The starting design is an antibody Fv that sits against a DUF4440 domain-containing protein from Deinococcus, with both its heavy and light chains touching the target.

Target sequence: MPDLDALLALDDRWNAAYHHGDPTALEGVLAADWLGFLPDGRSISRADLITHFPVDPAPTLMIERHAARIHGDTAVTRLTLYEGPNRIQSVLRVYAHADGHWQAISAQVVP

Starting design: VH: QVQLVQSGAEVKKPGASVKVSCKAFGYNFFLYKIHWVRQAPGQGLEWVGWIRIYDGETNYAQKFQGRVTMTRDTSISTAYMELSRLRSDDTAVYYCARSHVVQSQLDIWGQGTMVTVSS VL: DIQMTQSPSSVSASVGDRVTIACRASESVDNHVNWYQQRPGKAPQLLIYAADNLYSGVPSRFSGSGSGTDFTLTINSLQPEDFATYYCQQYYNYPFTFGGGTKLEIK

In silico complex, binder last:
């Protein structure tokens, strides 16, 4: 049983980093070799994400999770970020389960 | 070190177009939007729109729809705003300003570009 | 469009005074309001975001408050460098709109 509740809790820790303006919270979420992707195919390193993460709290940011899927030791979540009624970003997050816990290994910013 | 540097002042005739540039320094350009805000002489601030750098998506105030085009060249960390079919009431200082892609506050502003439209 | 109405349009004050500037939205914008300072001949600078959050590096004599439709910017113990024009701005819905500005002048 790859633990769905543990996956969602980790995904929520990532979201809480935005609300609190706390990039150090991401250090416990992201695998050491995490690599993200922008819509144009450009990659973002773990260091880039953390260094350029907003340090101002964003209490008005609404984050809606649309899907969570587990297949073996791999999982994905799909979320959309909103400001008021306006969609500002959609993202697919990719997780791996190893040694009894989940870590984020990648993400794709989707159009 | 973080800054936005805009192109120089422009004088145009009615009916012409103008293209203002905004070059970014000292931060990851791809993680931000560039907004354009104008200010007519002696007047307040008016939001024109934004461009999201990582995919080029734009959002324009309806008042400018059909006359404004925002673009970017990521190889030189530069955003552009082109305004066509200029008229005298387009005379203003045009500012670029950034916001993070998941935020909306304009934390860094360019110095402004005066565009004068006169016959 | 969401209209932002600032009052007063100008205010005369002395160094050391407390000044309050009001901004009213034509419909609820929750707390999606920023405040900017613009000194003569300069670009605007961010002061307050999300109604009451002080931007990094802004002196603590500035504060913001409000939610829904009514917002205020307060400057405690006015300093000579605070004589400028102040703008509120909503970012709840497009197009983003600014208030008409409040010019703060030396008495």
């Amino acid at each position: 049983m790859p633990d769905l509740d543990a996956l969602l809790a980790l995904d929520d820790r990532w979201n809480a980093a935005y609300h609190h303006g706390d990039p150090t919270a991401l250090e416990g979420v992201l695998a050491a070799d995490w690599l993200g992707f922008l819509p144009d195919g450009r990659s973002i390193s773990r260091a880039d994400l953390i260094t350029h993460f907003p340090v101002d709290p964003a209490p008005t940011l609404m984050i809606e999770r649309h899907a969570a899927r587990i297949h073996g030791d791999t999982a994905v979540t799909r979320l959309t970020l909103y400001e008021g009624p306006n969609r500002i970003q959609s993202v697919l997050r990719v997780y791996a389960h190893a040694d009894g816990h989940w870590q984020a290994i990648s993400a794709q910013v989707v159009p | 070190q973080v800054q936005l540097v805009q192109s120089g002042a422009e004088v145009k005739k009615p009916g012409a177009s103008v293209k203002v540039s905004c070059k970014a320094f000292g931060y990851n350009f791809f993680l931000y939007k560039i907004h354009w805000v104008r200010q007519a002489p002696g007047q307040g601030l008016e939001w024109v729109g934004w461009i999201r750098i990582y995919d080029g998506e734009t959002n324009y105030a309806q008042k400018f729809q059909g006359r404004v085009t925002m673009t970017r060249d990521t190889s030189i960390s530069t955003a552009y705003m082109e305004l066509s079919r200029l008229r005298s009431d387009d005379t203003a200082v045009y500012y670029c300003a950034r916001s993070h892609v998941v935020q909306s506050q304009l934390d860094i502003w360019g110095q402004g570009t005066m565009v004068t439209v006169s016959s | 469009d969401i209209q932002m109405t600032q009052s007063p349009s100008s205010v005369s004050a002395s160094v050391g005074d407390r000044v309050t500037i009001a901004c009213r939205a034509s419909e609820s914008v929750d707390n999606h309001v920023n405040w900017y300072q613009q000194r003569p001949g300069k670009a605007p600078q961010l002061l307050i975001y999300a109604a009451d959050n002080l931007y990094s590096g802004v002196p603590s004599r500035f504060s913001g408050s409000g939610s829904g439709t009514d917002f205020t910017l307060t400057i405690n113990s006015l300093q000579p460098e605070d004589f400028a024009t102040y703008y509120c701005q909503q970012y709840y819905n497009y197009p983003f709109t600014f208030g008409g500005g409040t010019k703060l002048e030396i008495k």

Binder residues carry H: or L: for the heavy or light chain, and target residues have no prefix. Numbering is sequential along each chain. All structures and binding outcomes here are computed predictions, not measurements.

CDR-H1 lies against the target's Leu38, Arg42 and His52, CDR-H2 meets Pro39 and Val109, and CDR-H3 reaches Tyr18, Pro54 and Leu81. The light chain covers Asp56, Thr60 and the stretch from Glu83 to Asn86. Each mutant is compared with its parent, the best design so far.

Would H:Gln103→Trp give a firmer predicted hold on the target?

Result: No, about as firm as before. In CDR-H3, glutamine rests on Pro54, and the larger tryptophan reaches Ala58 as well. H:Ser104 also gains a hydrogen bond to Glu83, but the added contacts bring no clear benefit, so glutamine stays.

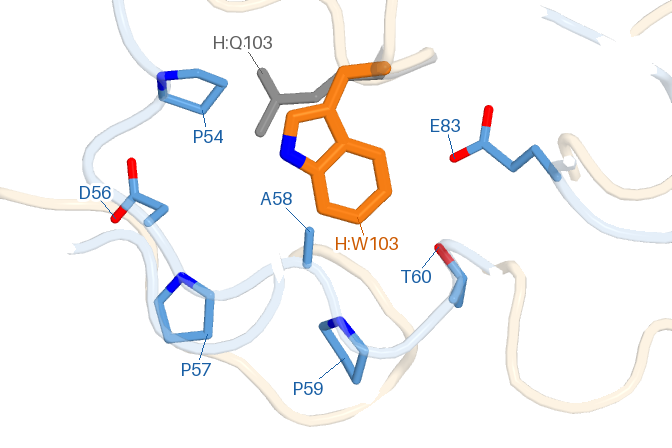
H:Gln103→Trp near Pro54, Ala58 and Glu83, with the old side chain gray, the new one orange and target residues blue. Here and below, any dashes link polar atoms that lie close in one sampled model; only those that persist from model to model count as bonds in the text.

Up, down or flat: where does predicted binding go after H:Phe30→Leu?

Result: Up. Both side chains at this CDR-H1 position lie against Leu38 and Arg42. With leucine, framework residue H:Thr74 also touches Arg42 and hydrogen-bonds to it, although H:Arg72 brings a like charge close. The smaller hydrophobic residue may let the neighbouring framework settle against the target. This mutant becomes the parent.

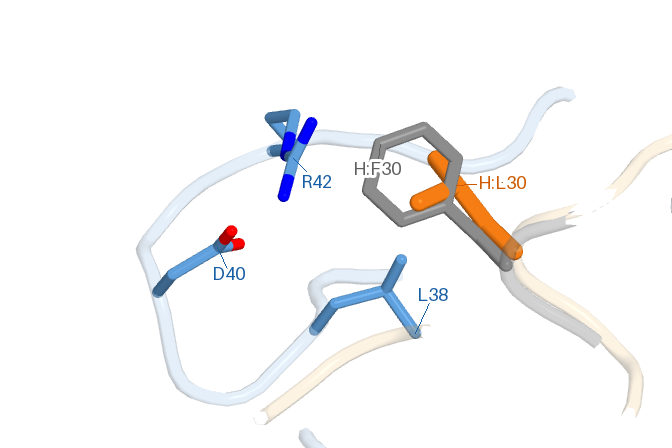
H:Phe30→Leu beside the target's Leu38, Asp40 and Arg42.

Is the L:Asn53→Tyr mutant predicted to bind more tightly than its parent?

Result: Yes, more tightly. Asparagine in CDR-L2 only grazes Pro59, whereas tyrosine lies against both Pro57 and Pro59. Aromatic rings pair well with proline rings, which probably accounts for the gain. Elsewhere, H:Tyr54 adds a hydrogen bond to Gln89. The change is carried forward.

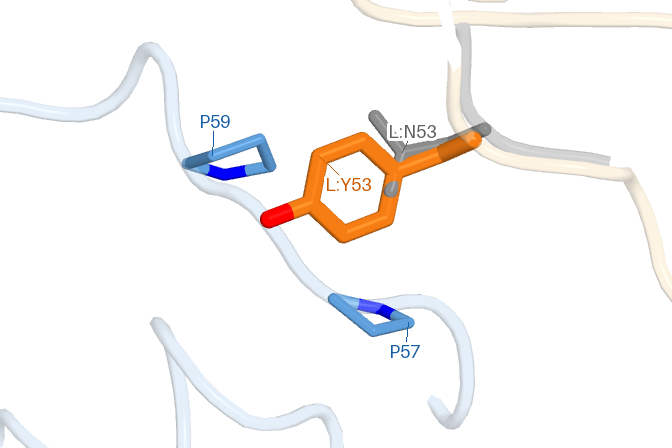
L:Asn53→Tyr with the target's Pro57 and Pro59.

How does H:Val102→Thr alter modelled recognition of the target?

Result: Recognition is essentially unchanged. Threonine has nearly the shape of valine and keeps this CDR-H3 position's contacts with Tyr18 and Leu81, which may be why its hydroxyl is tolerated. H:Leu31 loses contact with His52. The parent keeps valine.

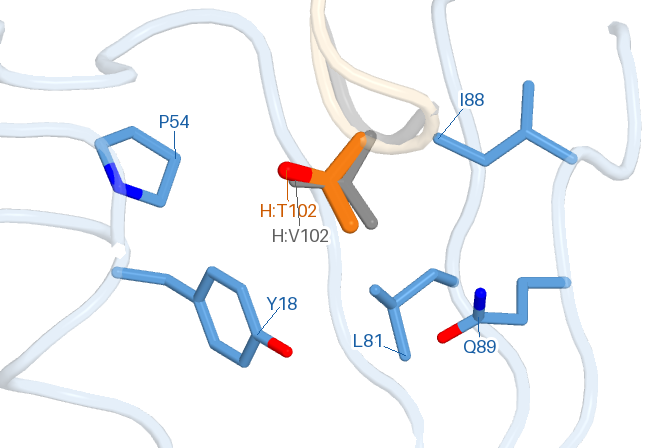
H:Val102→Thr among the target's Tyr18, Leu81 and Ile88.

With H:Tyr32→Ala, would the binder be expected to hold on more firmly?

Result: No, about as firmly as before. This CDR-H1 tyrosine only brushes His52, and alanine makes no lasting target contact. H:Leu31 also slips off His52. The ring seems to contribute little, but removing it gains nothing, so it stays.

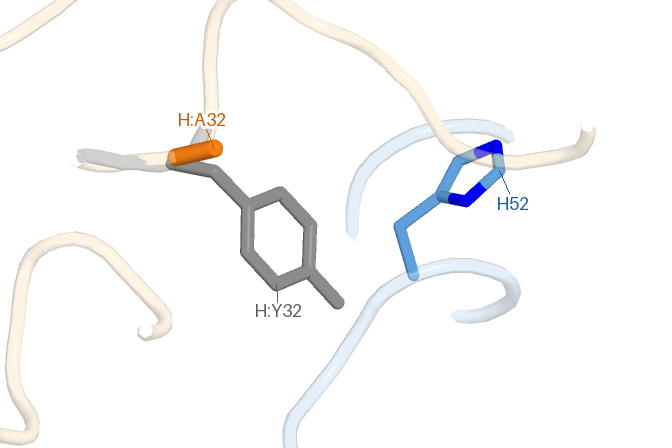
H:Tyr32→Ala near the target's His52.

Is computed binding up, down or flat after H:Asn28→Tyr?

Result: Up. In the parent, this CDR-H1 asparagine touches His52 and hydrogen-bonds to it through its own backbone. Tyrosine gives up that bond but spreads across Ile44, Asp48 and His52, and a broad ring against this surface plausibly supplies the advantage. Other contacts shift too: H:Val102 reaches Leu61 and H:Asp107 nears the like-charged Asp56, while H:Leu31 leaves His52 and H:Gln103 leaves Pro54. This mutant is the new parent.

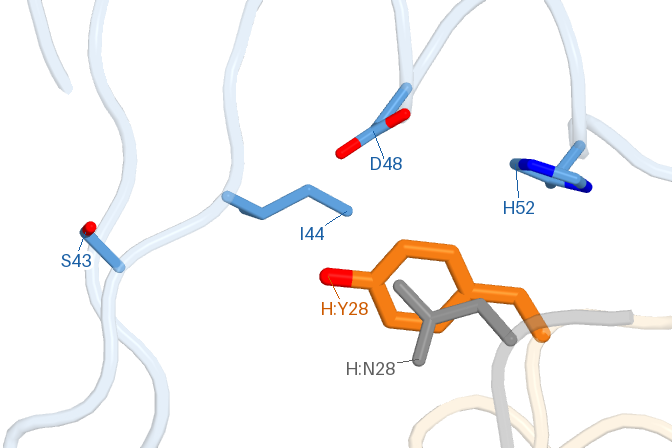
H:Asn28→Tyr with the target's Ile44, Asp48 and His52.

Does L:Asn93→Glu tighten predicted binding relative to the parent?

Result: No, it is essentially unchanged. Asparagine in CDR-L3 makes glancing contact with Pro85 and Asn86, and glutamate just skims Asn86. The new charge finds no partner on the target, and the change is dropped.

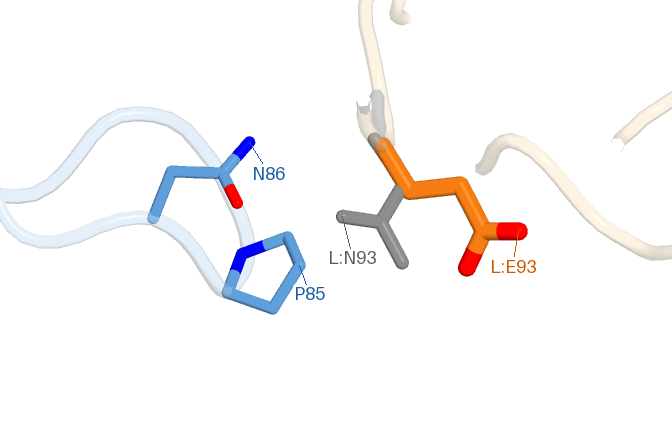
L:Asn93→Glu beside the target's Pro85 and Asn86.

What does H:His100→Ile do to predicted recognition?

Result: It stays about the same. Either residue at this CDR-H3 position rests on Pro54, suggesting that the contact does not require histidine. H:Ser104 gains hydrogen bonding to Glu83, while the bonds from L:His32 to Glu83 and from L:Tyr91 to Thr60 disappear, perhaps an even trade. Histidine is retained.

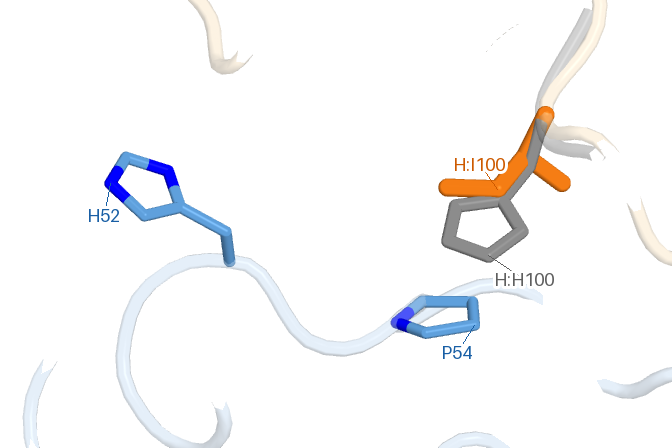
H:His100→Ile near the target's His52 and Pro54.

Would the modelled grip be firmer with H:Asp55→Leu?

Result: No, about as firm as the parent's. Aspartate in CDR-H2 hardly reaches Pro39 and Pro111, while leucine settles against both and against Asp40. The target's Glu83 also swaps its hydrogen bond from L:His32 to H:Ser104. The contacts do not explain why the fuller packing earns nothing. Aspartate stays.

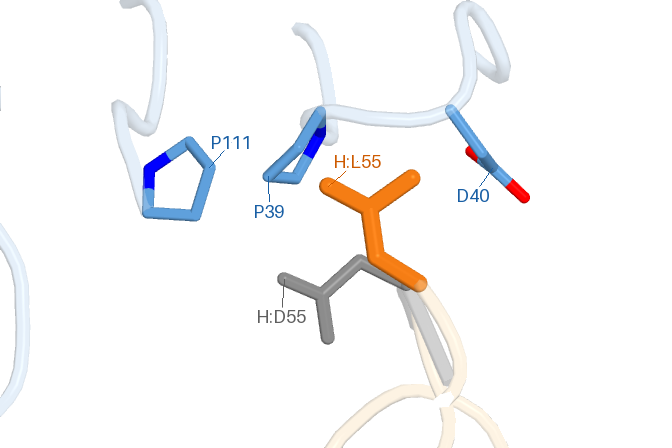
H:Asp55→Leu with the target's Pro39, Asp40 and Pro111.

Up, down or flat: what is predicted for binding after L:His32→Tyr?

Result: Flat. Both rings at this CDR-L1 position contact Thr60, Glu83 and Gly84 and hydrogen-bond to the Gly84 backbone. Tyrosine exchanges the bond to Glu83 for one to the Thr60 backbone, and H:Ser104 takes over at Glu83. The two networks appear comparable, and the parent stands.

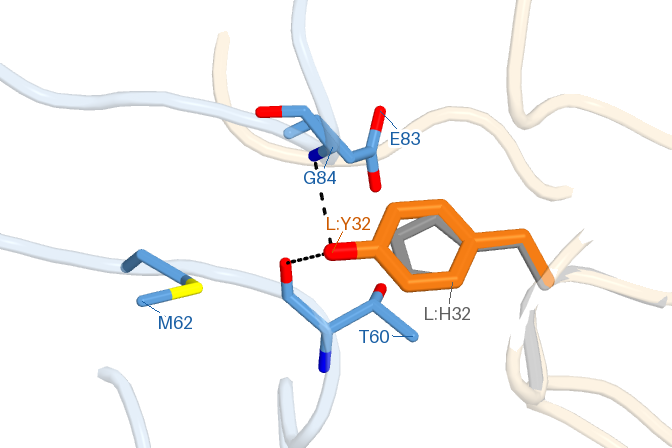
L:His32→Tyr among the target's Thr60, Glu83 and Gly84.

Is the L:Tyr53→Phe mutant computed to bind more tightly than the parent?

Result: No, binding is much the same. Phenylalanine lacks the hydroxyl but covers Pro57 and Pro59 as tyrosine does. This supports the idea that the ring provides the advantage over asparagine. Tyrosine is kept.

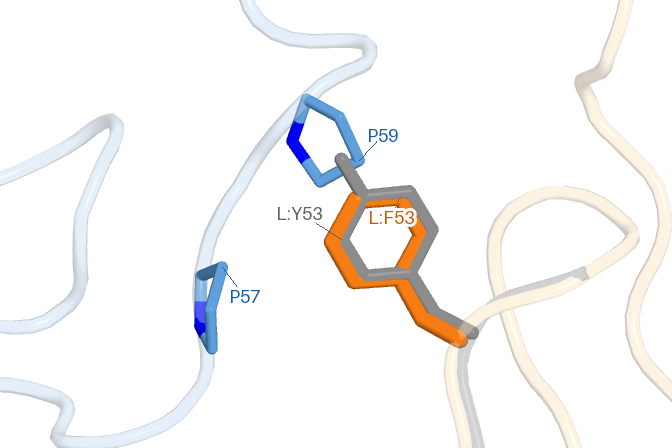
L:Tyr53→Phe beside the target's Pro57 and Pro59.

How does H:Tyr28→His affect modelled recognition?

Result: Recognition holds about level. The smaller ring keeps Asp48 and His52, both in a helical part of the target, but no longer reaches Ile44. That contact therefore seems dispensable. Tyrosine remains in the parent.

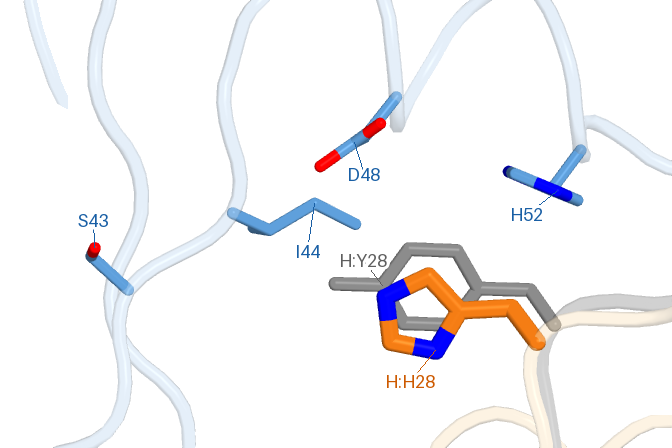
H:Tyr28→His near the target's Ile44, Asp48 and His52.

If the binder carried H:Tyr28→Ile, would it be expected to hold the target more firmly?

Result: No, less firmly. Isoleucine loses Ile44 and keeps Asp48 and His52, just as histidine does, so these contacts alone cannot explain the drop. A flat ring may fit here better than a branched aliphatic side chain. H:Gln103 regains Pro54, L:Asn93 bonds to Asn86 and H:Asp107 moves away from Asp56, evidently without making up the loss. The change is discarded.

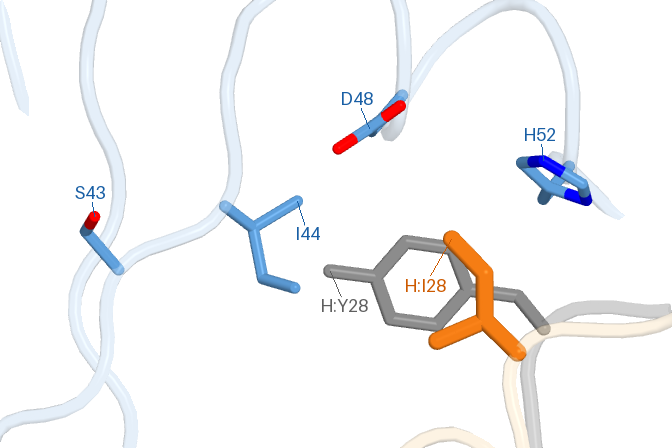
H:Tyr28→Ile with the target's Ile44, Asp48 and His52.

Does predicted binding go up, go down or stay flat after L:Tyr92→Arg?

Result: It stays flat. Arginine in CDR-L3 loses tyrosine's contact with Gly84 but still lies against Pro85. The hydrogen bond to Asn86 comes from the binder's backbone and survives, which may explain the tolerance. The parent keeps tyrosine.

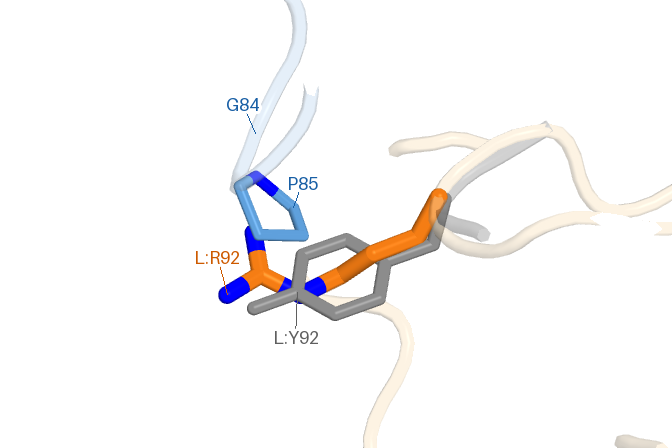
L:Tyr92→Arg beside the target's Gly84 and Pro85.

Is tighter binding predicted for the L:Tyr49→Arg mutant than for the parent?

Result: No, predicted binding is weaker. This framework tyrosine rests on Asp56 and Pro57 and hydrogen-bonds to the Pro57 backbone. Arginine keeps those contacts and adds a salt bridge to Asp56, while L:Asn93 gains contact with Pro85 and Asn86. The contacts thus leave the loss unexplained. Possibly the salt bridge cannot repay the cost of ordering and partly desolvating a flexible, charged side chain. Tyrosine stays.

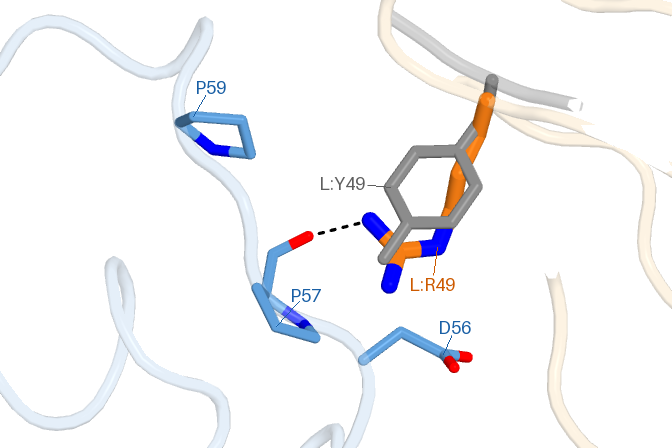
L:Tyr49→Arg near the target's Asp56, Pro57 and Pro59.

The best design overall carries H:Phe30→Leu, L:Asn53→Tyr and H:Asn28→Tyr, and its predicted binding is far better than that of the starting design.

Final design: VH: QVQLVQSGAEVKKPGASVKVSCKAFGYYFLLYKIHWVRQAPGQGLEWVGWIRIYDGETNYAQKFQGRVTMTRDTSISTAYMELSRLRSDDTAVYYCARSHVVQSQLDIWGQGTMVTVSS VL: DIQMTQSPSSVSASVGDRVTIACRASESVDNHVNWYQQRPGKAPQLLIYAADYLYSGVPSRFSGSGSGTDFTLTINSLQPEDFATYYCQQYYNYPFTFGGGTKLEIK

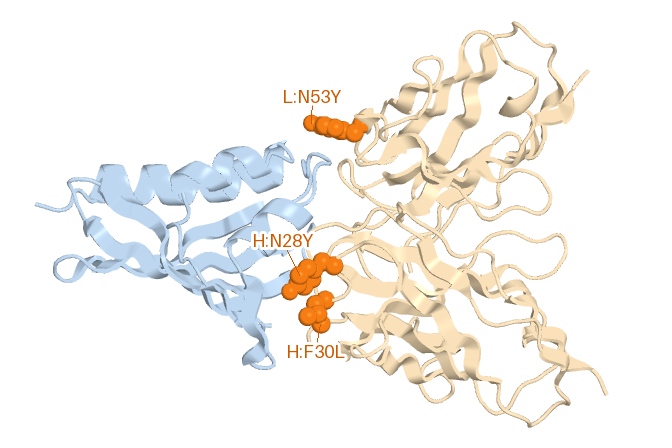
The final complex, with the target pale blue, the binder pale orange and the side chains that differ from the start as orange spheres.

Against this target, the predictions favor a ring at H:28, tyrosine or histidine, lying on Asp48 and His52. They prefer leucine to phenylalanine at H:30, beside Leu38 and Arg42. Along the target's proline-rich loop, they favor tyrosine or phenylalanine at L:53 and tyrosine at L:49.

Supporting positions allow some choice: histidine or isoleucine at H:100 on Pro54, valine or threonine at H:102 on Tyr18 and Leu81, histidine or tyrosine at L:32 by Gly84, and tyrosine or arginine at L:92 on Pro85. H:Arg52, H:Tyr54, L:Tyr91 and L:Tyr94 also line the interface, though their preferences are untested.

The substitutions to avoid are isoleucine at H:28 and arginine at L:49. Extra contact is not enough in itself: tryptophan at H:103 and leucine at H:55 both touch more of the target without improving predicted binding.